# Substitutions in an antibody Fv against a PIN domain-containing protein

The target, a PIN domain-containing protein from the DPANN group: MTSYYVDTCIYLNLWKKEVDESGNKLWESAKNFFEKAENEEAIIYYSGFLLKELIFLLTTEEYLQKKELFDSSLNFKKTILSKEEYELAKSISKANKQLSFYDVIHILLAKKTNSILVTRDRILIQLSKDYSVEARKPEDL

The starting Fv, numbered sequentially along each chain (H: heavy, L: light, target residues unprefixed): VH: EVQLEESGGGLVTPGGSLRLSCAASGYTYNYGRYSWVRQTPEKRLEWVAFINTALEIKSYPDTVKGRFTISRDDAKNTLYLQMSSLQSEDTAMYYCTRVKGKVYIYWGRGTTLTVSS VL: QAVVTQESALTTSPGETVTLTCRSSTGAVANVKSINWVQEKPDHLFTGLIGATNKRHAGVPVRFSGSLIGGKAALTITGAQTEDEAIYFCALQYSPRWVFGGGTKLTVL

Co-folded model of the target and the binder:
């Protein structure tokens, strides 16, 4: 059974109807990925840290409406960072300035759940290999 | 408290088209998971359409893919099932369902579709 | 092509305990996201009873319980009542796909 850990930017691609500078419809690529994952009956993992990013990036009303996705969908499962994993994430983030603390958390949780990390951040894609995590853009799946 | 009411069923000849509606009440706003399920004359229950309104994604079994389309009108809080190229095997009672949380499944009262010459 | 199998009919008496079972032909319960039980009463009235294998819907009497027994989903009615006479369907949610059993007609005499 395939599982994914989806980065915050992919949800925003869809919900904000984002288009890149070249005119590519990022929202359409995100939608196609979510449809594919649903039809594969895949598990999509999320975390409290992903929800915290969404709280910061959305209005309160938007967040409450979109949170229903995570609360009602059987394909969405919450994964939790252990205390040991939290401390490891702090150490990695301090040692590697190219990765934010939240980026490292997403990598560790994707690793923990044996998931493909779904993101558009090219640095995150490249550096995930150092932690034995496969990371891909939605359109590359 | 959540109530679902289907409408729009009727008699259609083979090859025809029909749109079913499902009105939801009992809450103000609902991003979530909705499905259409049908019960055949043989009393078998079959899933026929799914929509996740938070992701704007839809799914169908192969038996109806390309013929059935699920959609939702947020302003009217109404779910639709557009059916085309109807066949006798589509004769059934059609129910809309809604999942609340990961546990509760609400069912409507159903609306009947008969496909006959 | 998953097939979900239920007893076609069971008979019980008021006050007795009865267990209905539900088994998938494709075997792997691990792929099932939720196991549900739904009651159908006359005039096509469907009411959800159990979701997530063993969680009662709000308002469902405590005499209804869900479980896993020997690789099968089970609905147990402890102290059956005459109003429990109905058809009971199990549903396996693989999400988005639902696969329903053929239903068990429960008679309470």
């Amino acid at each position: 059974m395939t599982s994914y850990y989806v980065d915050t930017c992919i949800y925003l691609n869809l919900w904000k109807k984002e288009v890149d500078e070249s005119g590519n419809k990022l929202w359409e690529s995100a939608k196609n990925f979510f449809e594919k994952a649903e039809n594969e009956e895949a598990i999509i993992y999320y975390s409290g840290f992903l929800l915290k990013e969404l709280i910061f990036l959305l209005t309160t009303e938007e967040y409450l409406q979109k949170k229903e996705l995570f609360d009602s969908s059987l394909n969405f499962k919450k994964t939790i960072l252990s205390k040991e994993e939290y401390e490891l994430a702090k150490s990695i983030s301090k040692a590697n300035k190219q990765l934010s603390f939240y980026d490292v958390i997403h990598i560790l949780l994707a690793k923990k759940t044996n998931s493909i990390l779904v993101t558009r951040d090219r640095i995150l894609i490249q550096l995930s290999k150092d932690y034995s995590v496969e990371a891909r853009k939605p359109e590359d799946l | 408290e959540v109530q679902l009411e289907e409408s729009g069923g009727g008699l259609v000849t083979p090859g025809g088209s029909l749109r079913l509606s499902c009105a939801a009440s009992g809450y103000t706003y609902n991003y979530g998971r909705y499905s259409w399920v049908r019960q055949t004359p043989e009393k078998r229950l079959e899933w026929v359409a799914f929509i996740n309104t938070a992701l704007e994604i839809k799914s169908y079994p192969d038996t109806v893919k390309g013929r059935f389309t699920i959609s939702r009108d947020d302003a009217k809080n109404t779910l639709y099932l557009q059916m085309s190229s109807l066949q006798s095997e589509d004769t059934a009672m059609y129910y809309c369902t809604r999942v609340k949380g990961k546990v509760y499944i609400y069912w409507g009262r159903g609306t009947t579709l008969t496909v006959s010459s | 092509q998953a097939v979900v199998t239920q007893e076609s009919a069971l008979t019980t008496s008021p006050g007795e305990t009865v267990t209905l079972t539900c088994r998938s032909s494709t075997g792997a319960v691990a792929n099932v996201k939720s196991i549900n039980w739904v009651q159908e009463k006359p005039d096509h009235l469907f009411t959800g009873l159990i979701g997530a294998t063993n969680k009662r819907h709000a308002g469902v009497p405590v005499r209804f319980s869900g479980s896993l027994i020997g690789g099968k989903a089970a609905l147990t009615i402890t102290g059956a009542q005459t109003e429990d006479e109905a058809i009971y369907f199990c549903a396996l949610q693989y999400s988005p796909r639902w696969v329903f059993g053929g239903g068990t007609k429960l008679t309470v005499l």

All structures and binding effects described here were predicted by computation, not measured.

## 1. H:K58T and L:P96T

In the starting design, H:K58 in CDR-H2 only grazed E35, while L:P96 in CDR-L3 rested against E38 on the same target helix. Replacing both with threonine was predicted to be helpful, and this candidate became the current lead.

H:T58 made no stable contact, and L:T96 still lay against E38. Neighboring L:S95 traded its hydrogen bond with E38 for two with E41. Removing proline may have let the loop settle differently, though neither substitution was tested alone.

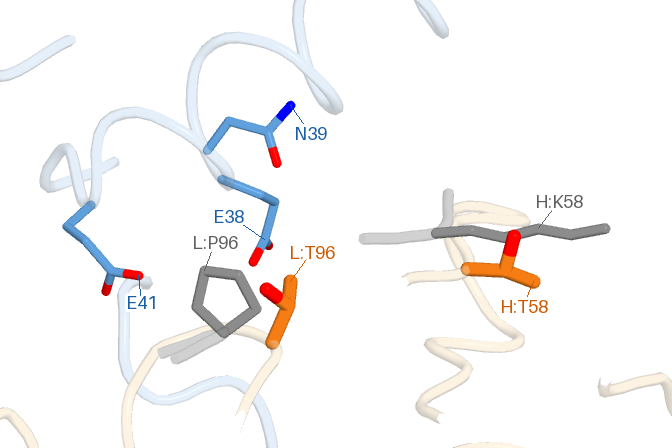
H:K58T and L:P96T near E38, N39 and E41, with old side chains gray, new ones orange and target residues blue. Dashes in these pictures mark polar contacts in a single prediction; the text counts only contacts that most of the models share.

## 2. H:A54I and H:I57T

Both positions lay in CDR-H2. H:A54 touched L69 and hydrogen-bonded to W15 through its backbone, while H:I57 packed against F34, E35 and E38. The candidate was far superior by the score, and both substitutions were carried forward.

H:I54 kept the backbone bond and packed against W15, K66, E68 and L69. H:T57 still met F34 and E35 but now hydrogen-bonded to E38. The larger side chain probably filled space that alanine left empty, while the hydroxyl gave an acidic neighbor a polar partner. Their separate contributions were unknown.

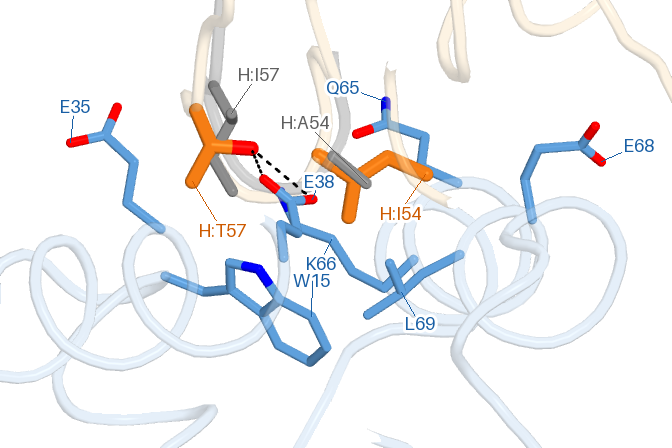
H:A54I and H:I57T with W15, E35, E38, K66, E68 and L69.

## 3. H:T57Y and H:V99H

H:T57 contacted F34 and E35 and bonded to E38, whereas H:V99 in CDR-H3 merely brushed S72. Together, the substitutions were predicted to be harmful, so the current lead stayed.

H:Y57 packed against E35 and E38 and hydrogen-bonded to N39, but lost the F34 contact and the E38 bond. H:H99 remained peripheral. Tyrosine may have been too large to sit close to this helix, although the histidine could have contributed.

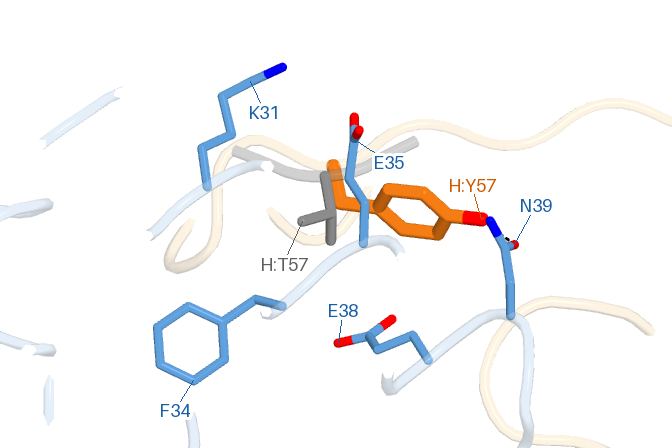
H:T57Y beside F34, E35, E38 and N39.

## 4. H:L55Y and L:S95A

H:L55 in CDR-H2 sat among the hydrophobic residues L14, F34, L69 and F76. L:S95 touched E38 and N75 and formed two hydrogen bonds with E41. This candidate was predicted to be severely damaging and was dropped.

No reliable bound arrangement emerged. Tyrosine might have crowded the hydrophobic pocket, and alanine lacked serine's hydroxyl, so either could have been responsible.

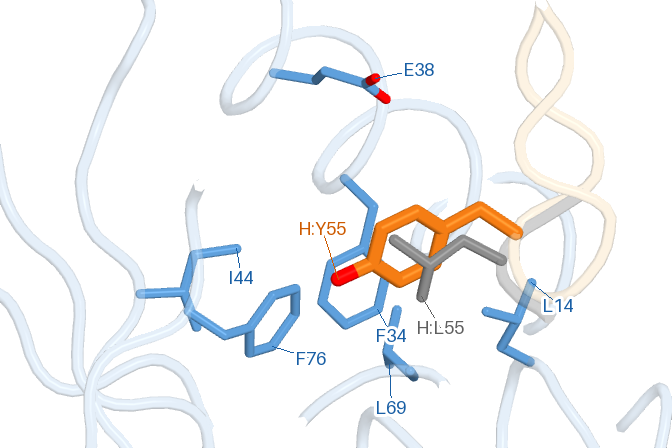
H:L55Y among L14, F34, L69 and F76.

## 5. L:S95H

Here L:S95, with its two bonds to E41 in a target loop, was changed alone. The result was inferior by the score and was not kept.

Histidine packed against E41, A42, L74 and N75 and bonded to the A42 backbone, but both E41 bonds disappeared. Elsewhere, some hydrogen bonds formed while the salt bridge from H:R98 to E68 was lost. The ring apparently shifted the fit, and touching more residues did not compensate.

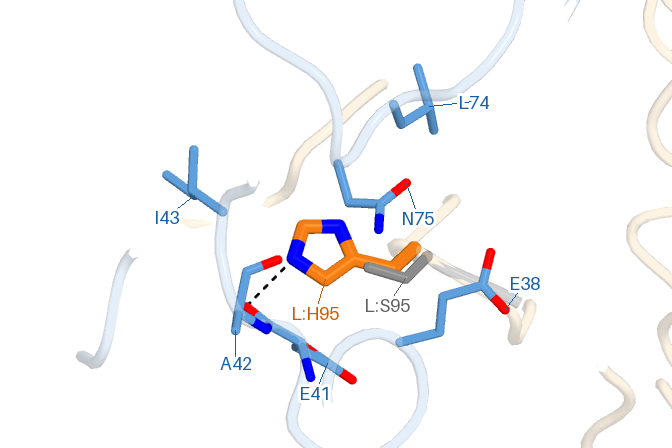
L:S95H with E41, A42, L74 and N75.

## 6. H:T57Y and H:V99T

Tyrosine again replaced H:T57, the partner of E38, this time with threonine at H:V99 on the fringe near S72. The predicted effect was strongly harmful, and the current lead stood.

The complex could not be modelled with confidence. Both candidates carrying H:Y57 had lost ground, which cast suspicion on its bulk without isolating it from the changes at H:V99.

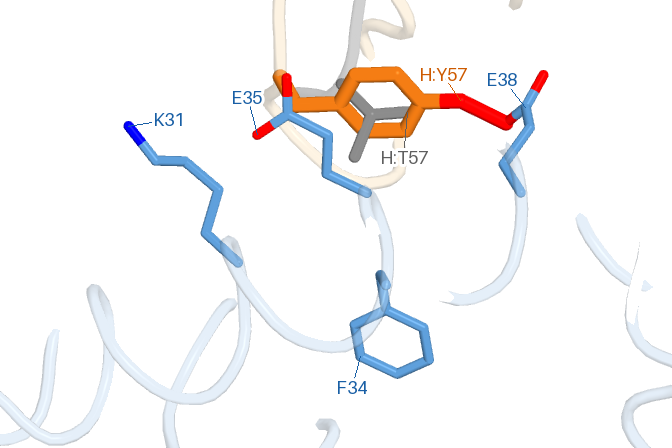
H:T57Y near K31, F34, E35 and E38.

## 7. H:L55F

Phenylalanine alone replaced H:L55 in the pocket of L14, F34, L69 and F76. This candidate was far inferior by the score and was discarded.

It yielded no dependable binding geometry. Because phenylalanine is also hydrophobic, the likely problem was shape: a broad, rigid ring may not have fitted where branched leucine did.

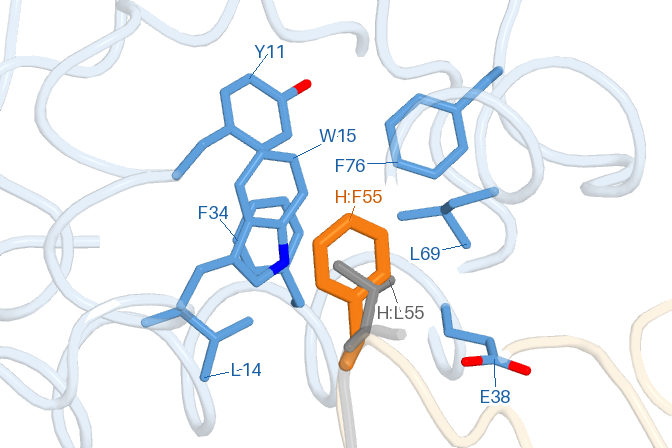
H:L55F surrounded by L14, W15, F34, L69 and F76.

## 8. H:T57I and L:T96P

These substitutions restored two starting residues, removing the threonine that bonded to E38 and the one that packed against it. The reversal was predicted to be harmful, so both threonines stayed.

H:I57 touched F34, E35 and E38 but could not hydrogen-bond through its side chain. L:P96 still met E38, while L:S95 lost its backbone bond to E41. This suggested that at least one threonine mattered, plausibly by supporting the polar contacts with these glutamates.

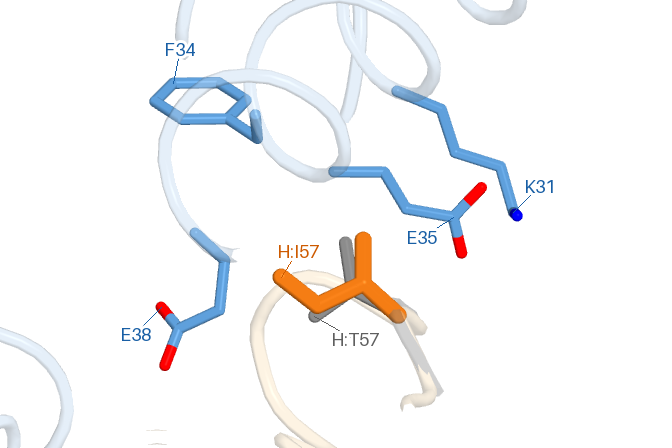
H:T57I alongside K31, F34, E35 and E38.

## 9. H:N52P and L:Y94W

H:N52 in CDR-H2 hydrogen-bonded to S73, and L:Y94 in CDR-L3 leaned on E41. Changing both was predicted to be highly damaging, and neither substitution was retained.

With no trustworthy model of the complex, the cause remained uncertain. Proline removed a polar side chain and could have distorted the loop bearing H:I54 and H:L55, while tryptophan added bulk beside E41.

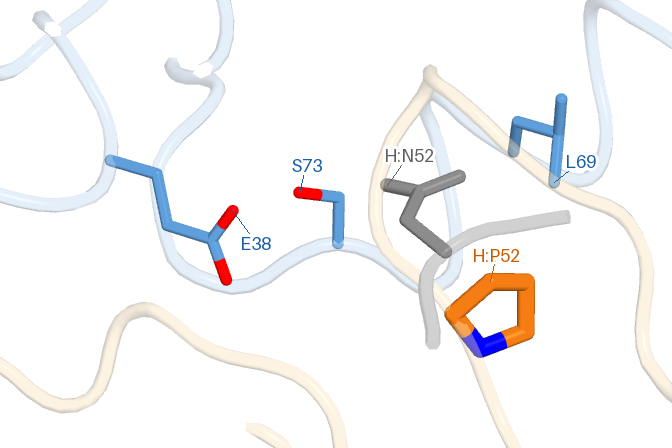
H:N52P near E38, L69 and S73.

## 10. H:L55I and L:Y94H

H:L55 touched all four pocket residues, including F76 on a target strand, and L:Y94 lay against E41. By the score, this candidate fell far below the current lead, which was kept.

H:I55 retained L14, F34 and L69 but missed F76. L:H94 gained a hydrogen bond to E41, yet L:S95 lost both of its own. Isoleucine's branching nearer the backbone and the rearranged light-chain bonds were both plausible causes.

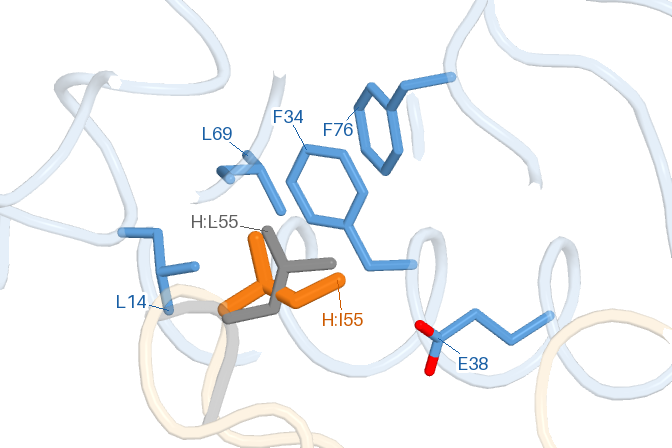
H:L55I with L14, F34, L69 and F76.

## 11. H:L55R and L:S34A

This candidate changed the pocket-filling H:L55 and L:S34, a CDR-L1 residue in faint contact with L74. It was predicted to be very harmful and was set aside.

Its placement on the target was unresolved. Burying arginine's charge among hydrophobic side chains seemed a likelier cause than trimming a marginal serine, though the two were not separated.

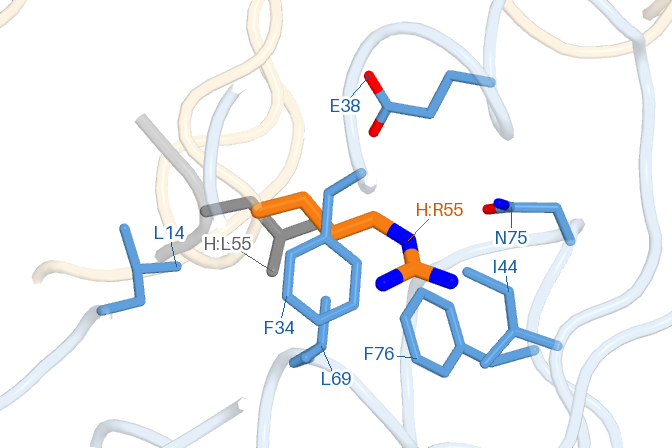
H:L55R near L14, F34, L69 and F76, with the variant laid onto the earlier design's pose.

## 12. H:R33L

H:R33 in CDR-H1 bonded to the backbone of S72, at a helix end, and packed against loop residues S73 and L74. Leucine was predicted to be advantageous, making this candidate the current lead.

H:L33 packed against S72 and S73. In CDR-H3, H:G101 gained a backbone bond to S72 and H:K102 bonded to the F70 backbone, while H:N52 switched from S73 to E38. The shorter, neutral side chain may have let CDR-H3 settle against the target, outweighing the contacts given up.

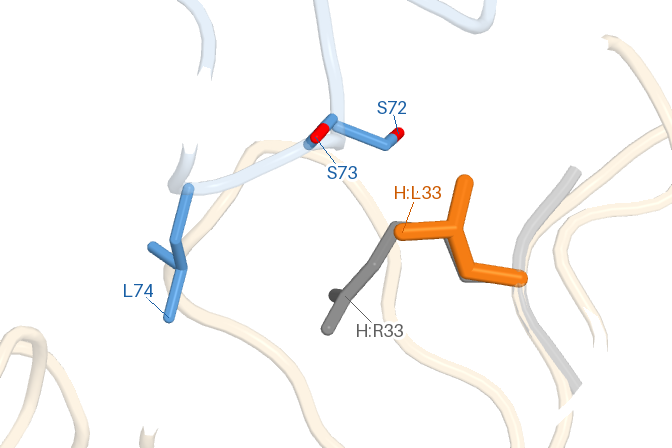
H:R33L against S72, S73 and L74.

## 13. H:L33S and H:L55R

Serine replaced H:L33 beside S72 and S73, and arginine replaced H:L55 in the hydrophobic pocket. The combination proved far inferior by the score, leaving both leucines in place.

Again, no credible complex was obtained. A second large loss with H:R55 fitted the idea that the pocket disfavored charge, but left the effect of H:S33 unknown.

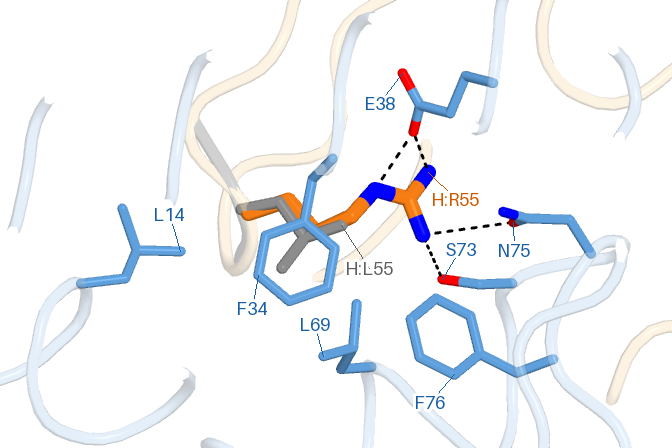
H:L55R amid L14, F34, E38, L69 and F76.

## 14. H:Y31M and H:I54R

H:Y31 in CDR-H1 touched Q65, and H:I54 packed against W15, K66, E68 and L69. Predictions rated the pair as strongly damaging, so it was rejected.

H:M31 made no lasting contact. H:R54 kept the backbone bond to W15 and gained a salt bridge to E68 and a bond to the Q65 backbone, but no longer packed against W15. The new polar links may have been poor compensation for hydrophobic packing, although losing tyrosine could also have mattered.

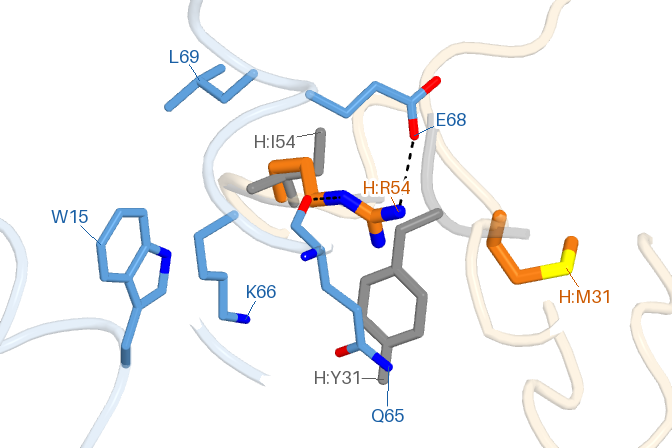
H:Y31M and H:I54R with W15, Q65, K66, E68 and L69.

## 15. H:L55I and L:T96H

Isoleucine again replaced H:L55 in the pocket, now paired with histidine at L:T96, which touched E38. The candidate was predicted to be harmful and did not displace the current lead.

This time H:I55 reached all four pocket residues, and L:H96 touched E38 and E41. However, the H:N52 bond to E38 and the H:R98 salt bridge to E68 vanished. Missing F76 therefore could not explain both isoleucine results, and either substitution might have disturbed the wider fit.

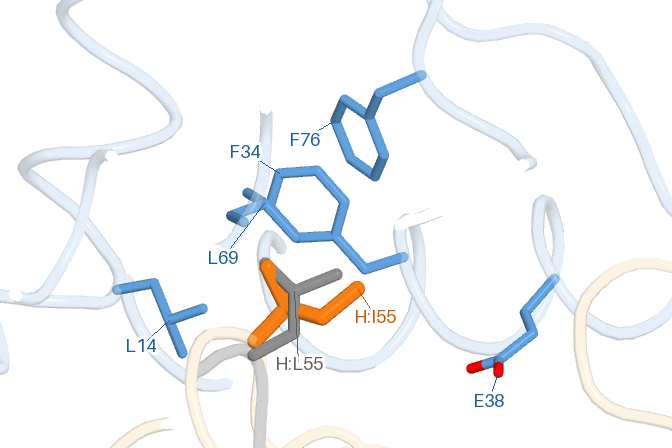
H:L55I beside L14, F34, E38, L69 and F76.

## 16. H:T57K and H:T58N

H:T57 packed against F34 and E35 and bonded to E38, while H:T58 only skimmed E35. A large loss in predicted binding followed, and the threonines were retained.

H:K57 formed a salt bridge with E38 but lost F34, and H:N58 made no persistent contact. H:N52 also lost its E38 bond, and H:L55 lost L14. Accommodating the long lysine may have displaced CDR-H2 despite the favorable charge, though asparagine could have shared the blame.

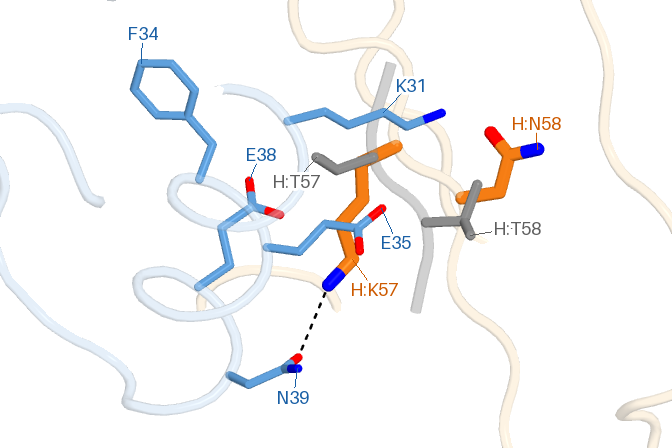
H:T57K and H:T58N near F34, E35, E38 and N39.

## 17. H:Y31Q

Glutamine alone replaced H:Y31, whose one contact was Q65 on a target helix. The substitution was predicted to be harmless but brought no clear gain, so the current lead kept tyrosine.

H:Q31 preserved the Q65 contact and added a hydrogen bond to K66, while H:T57 lost F34. The aromatic ring thus appeared dispensable here.

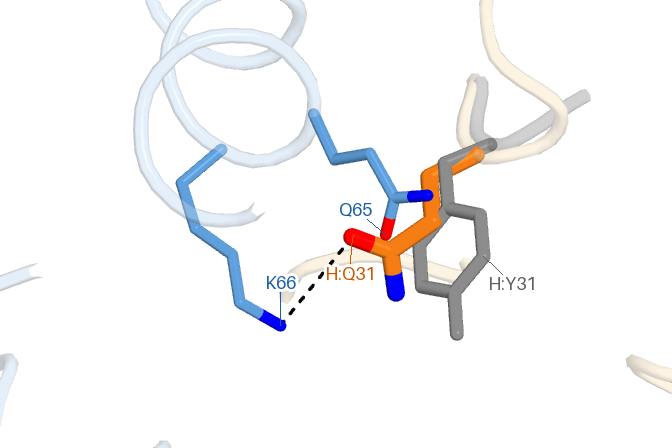
H:Y31Q with Q65 and K66.

## The resulting design

Candidate 12 was the best overall, far superior to the start by the score and with a confidently modelled interface. It carried H:R33L, H:A54I, H:I57T, H:K58T and L:P96T.

Its sequence: VH: EVQLEESGGGLVTPGGSLRLSCAASGYTYNYGLYSWVRQTPEKRLEWVAFINTILETTSYPDTVKGRFTISRDDAKNTLYLQMSSLQSEDTAMYYCTRVKGKVYIYWGRGTTLTVSS VL: QAVVTQESALTTSPGETVTLTCRSSTGAVANVKSINWVQEKPDHLFTGLIGATNKRHAGVPVRFSGSLIGGKAALTITGAQTEDEAIYFCALQYSTRWVFGGGTKLTVL

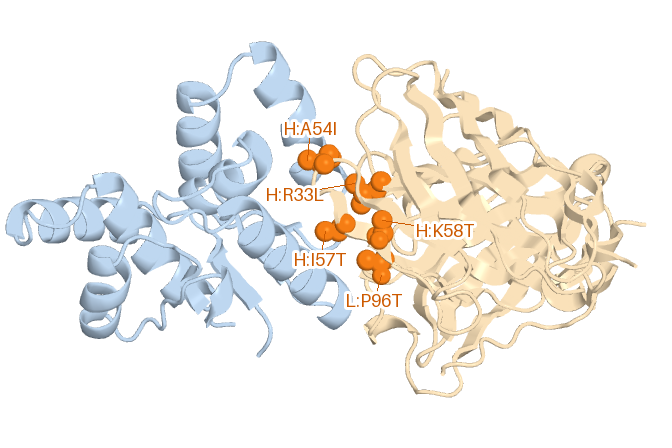
The final complex, with the target pale blue, the binder pale orange and side chains that differ from the start as orange spheres.

## What this target wants from a binder

The predictions favored a closely fitted hydrophobic core from CDR-H2: leucine at H:55 against L14, F34, L69 and F76, and isoleucine at H:54 against W15 and L69. Every candidate replacing H:L55 fared worse, although only phenylalanine was tested alone.

Along the acidic patch of E35, E38 and E41, they favored small hydroxyl-bearing residues, namely H:T57, L:S95 and L:T96. Beside S72 and S73, leucine was preferred to arginine at H:33. CDR-H3, little explored here, completed the modelled interface, with H:R98 and H:K100 pairing with E68 and H:K102 bonding to the backbone of F70, S73 and F76. H:31 accepted tyrosine or glutamine.

The predictions argued against rings or charge at H:55, long or bulky side chains at H:57, and histidine at L:95. Candidates that gained a salt bridge at H:54 or H:57 while losing hydrophobic packing also fared much worse, suggesting that a new polar contact is worth pursuing only if the existing fit survives.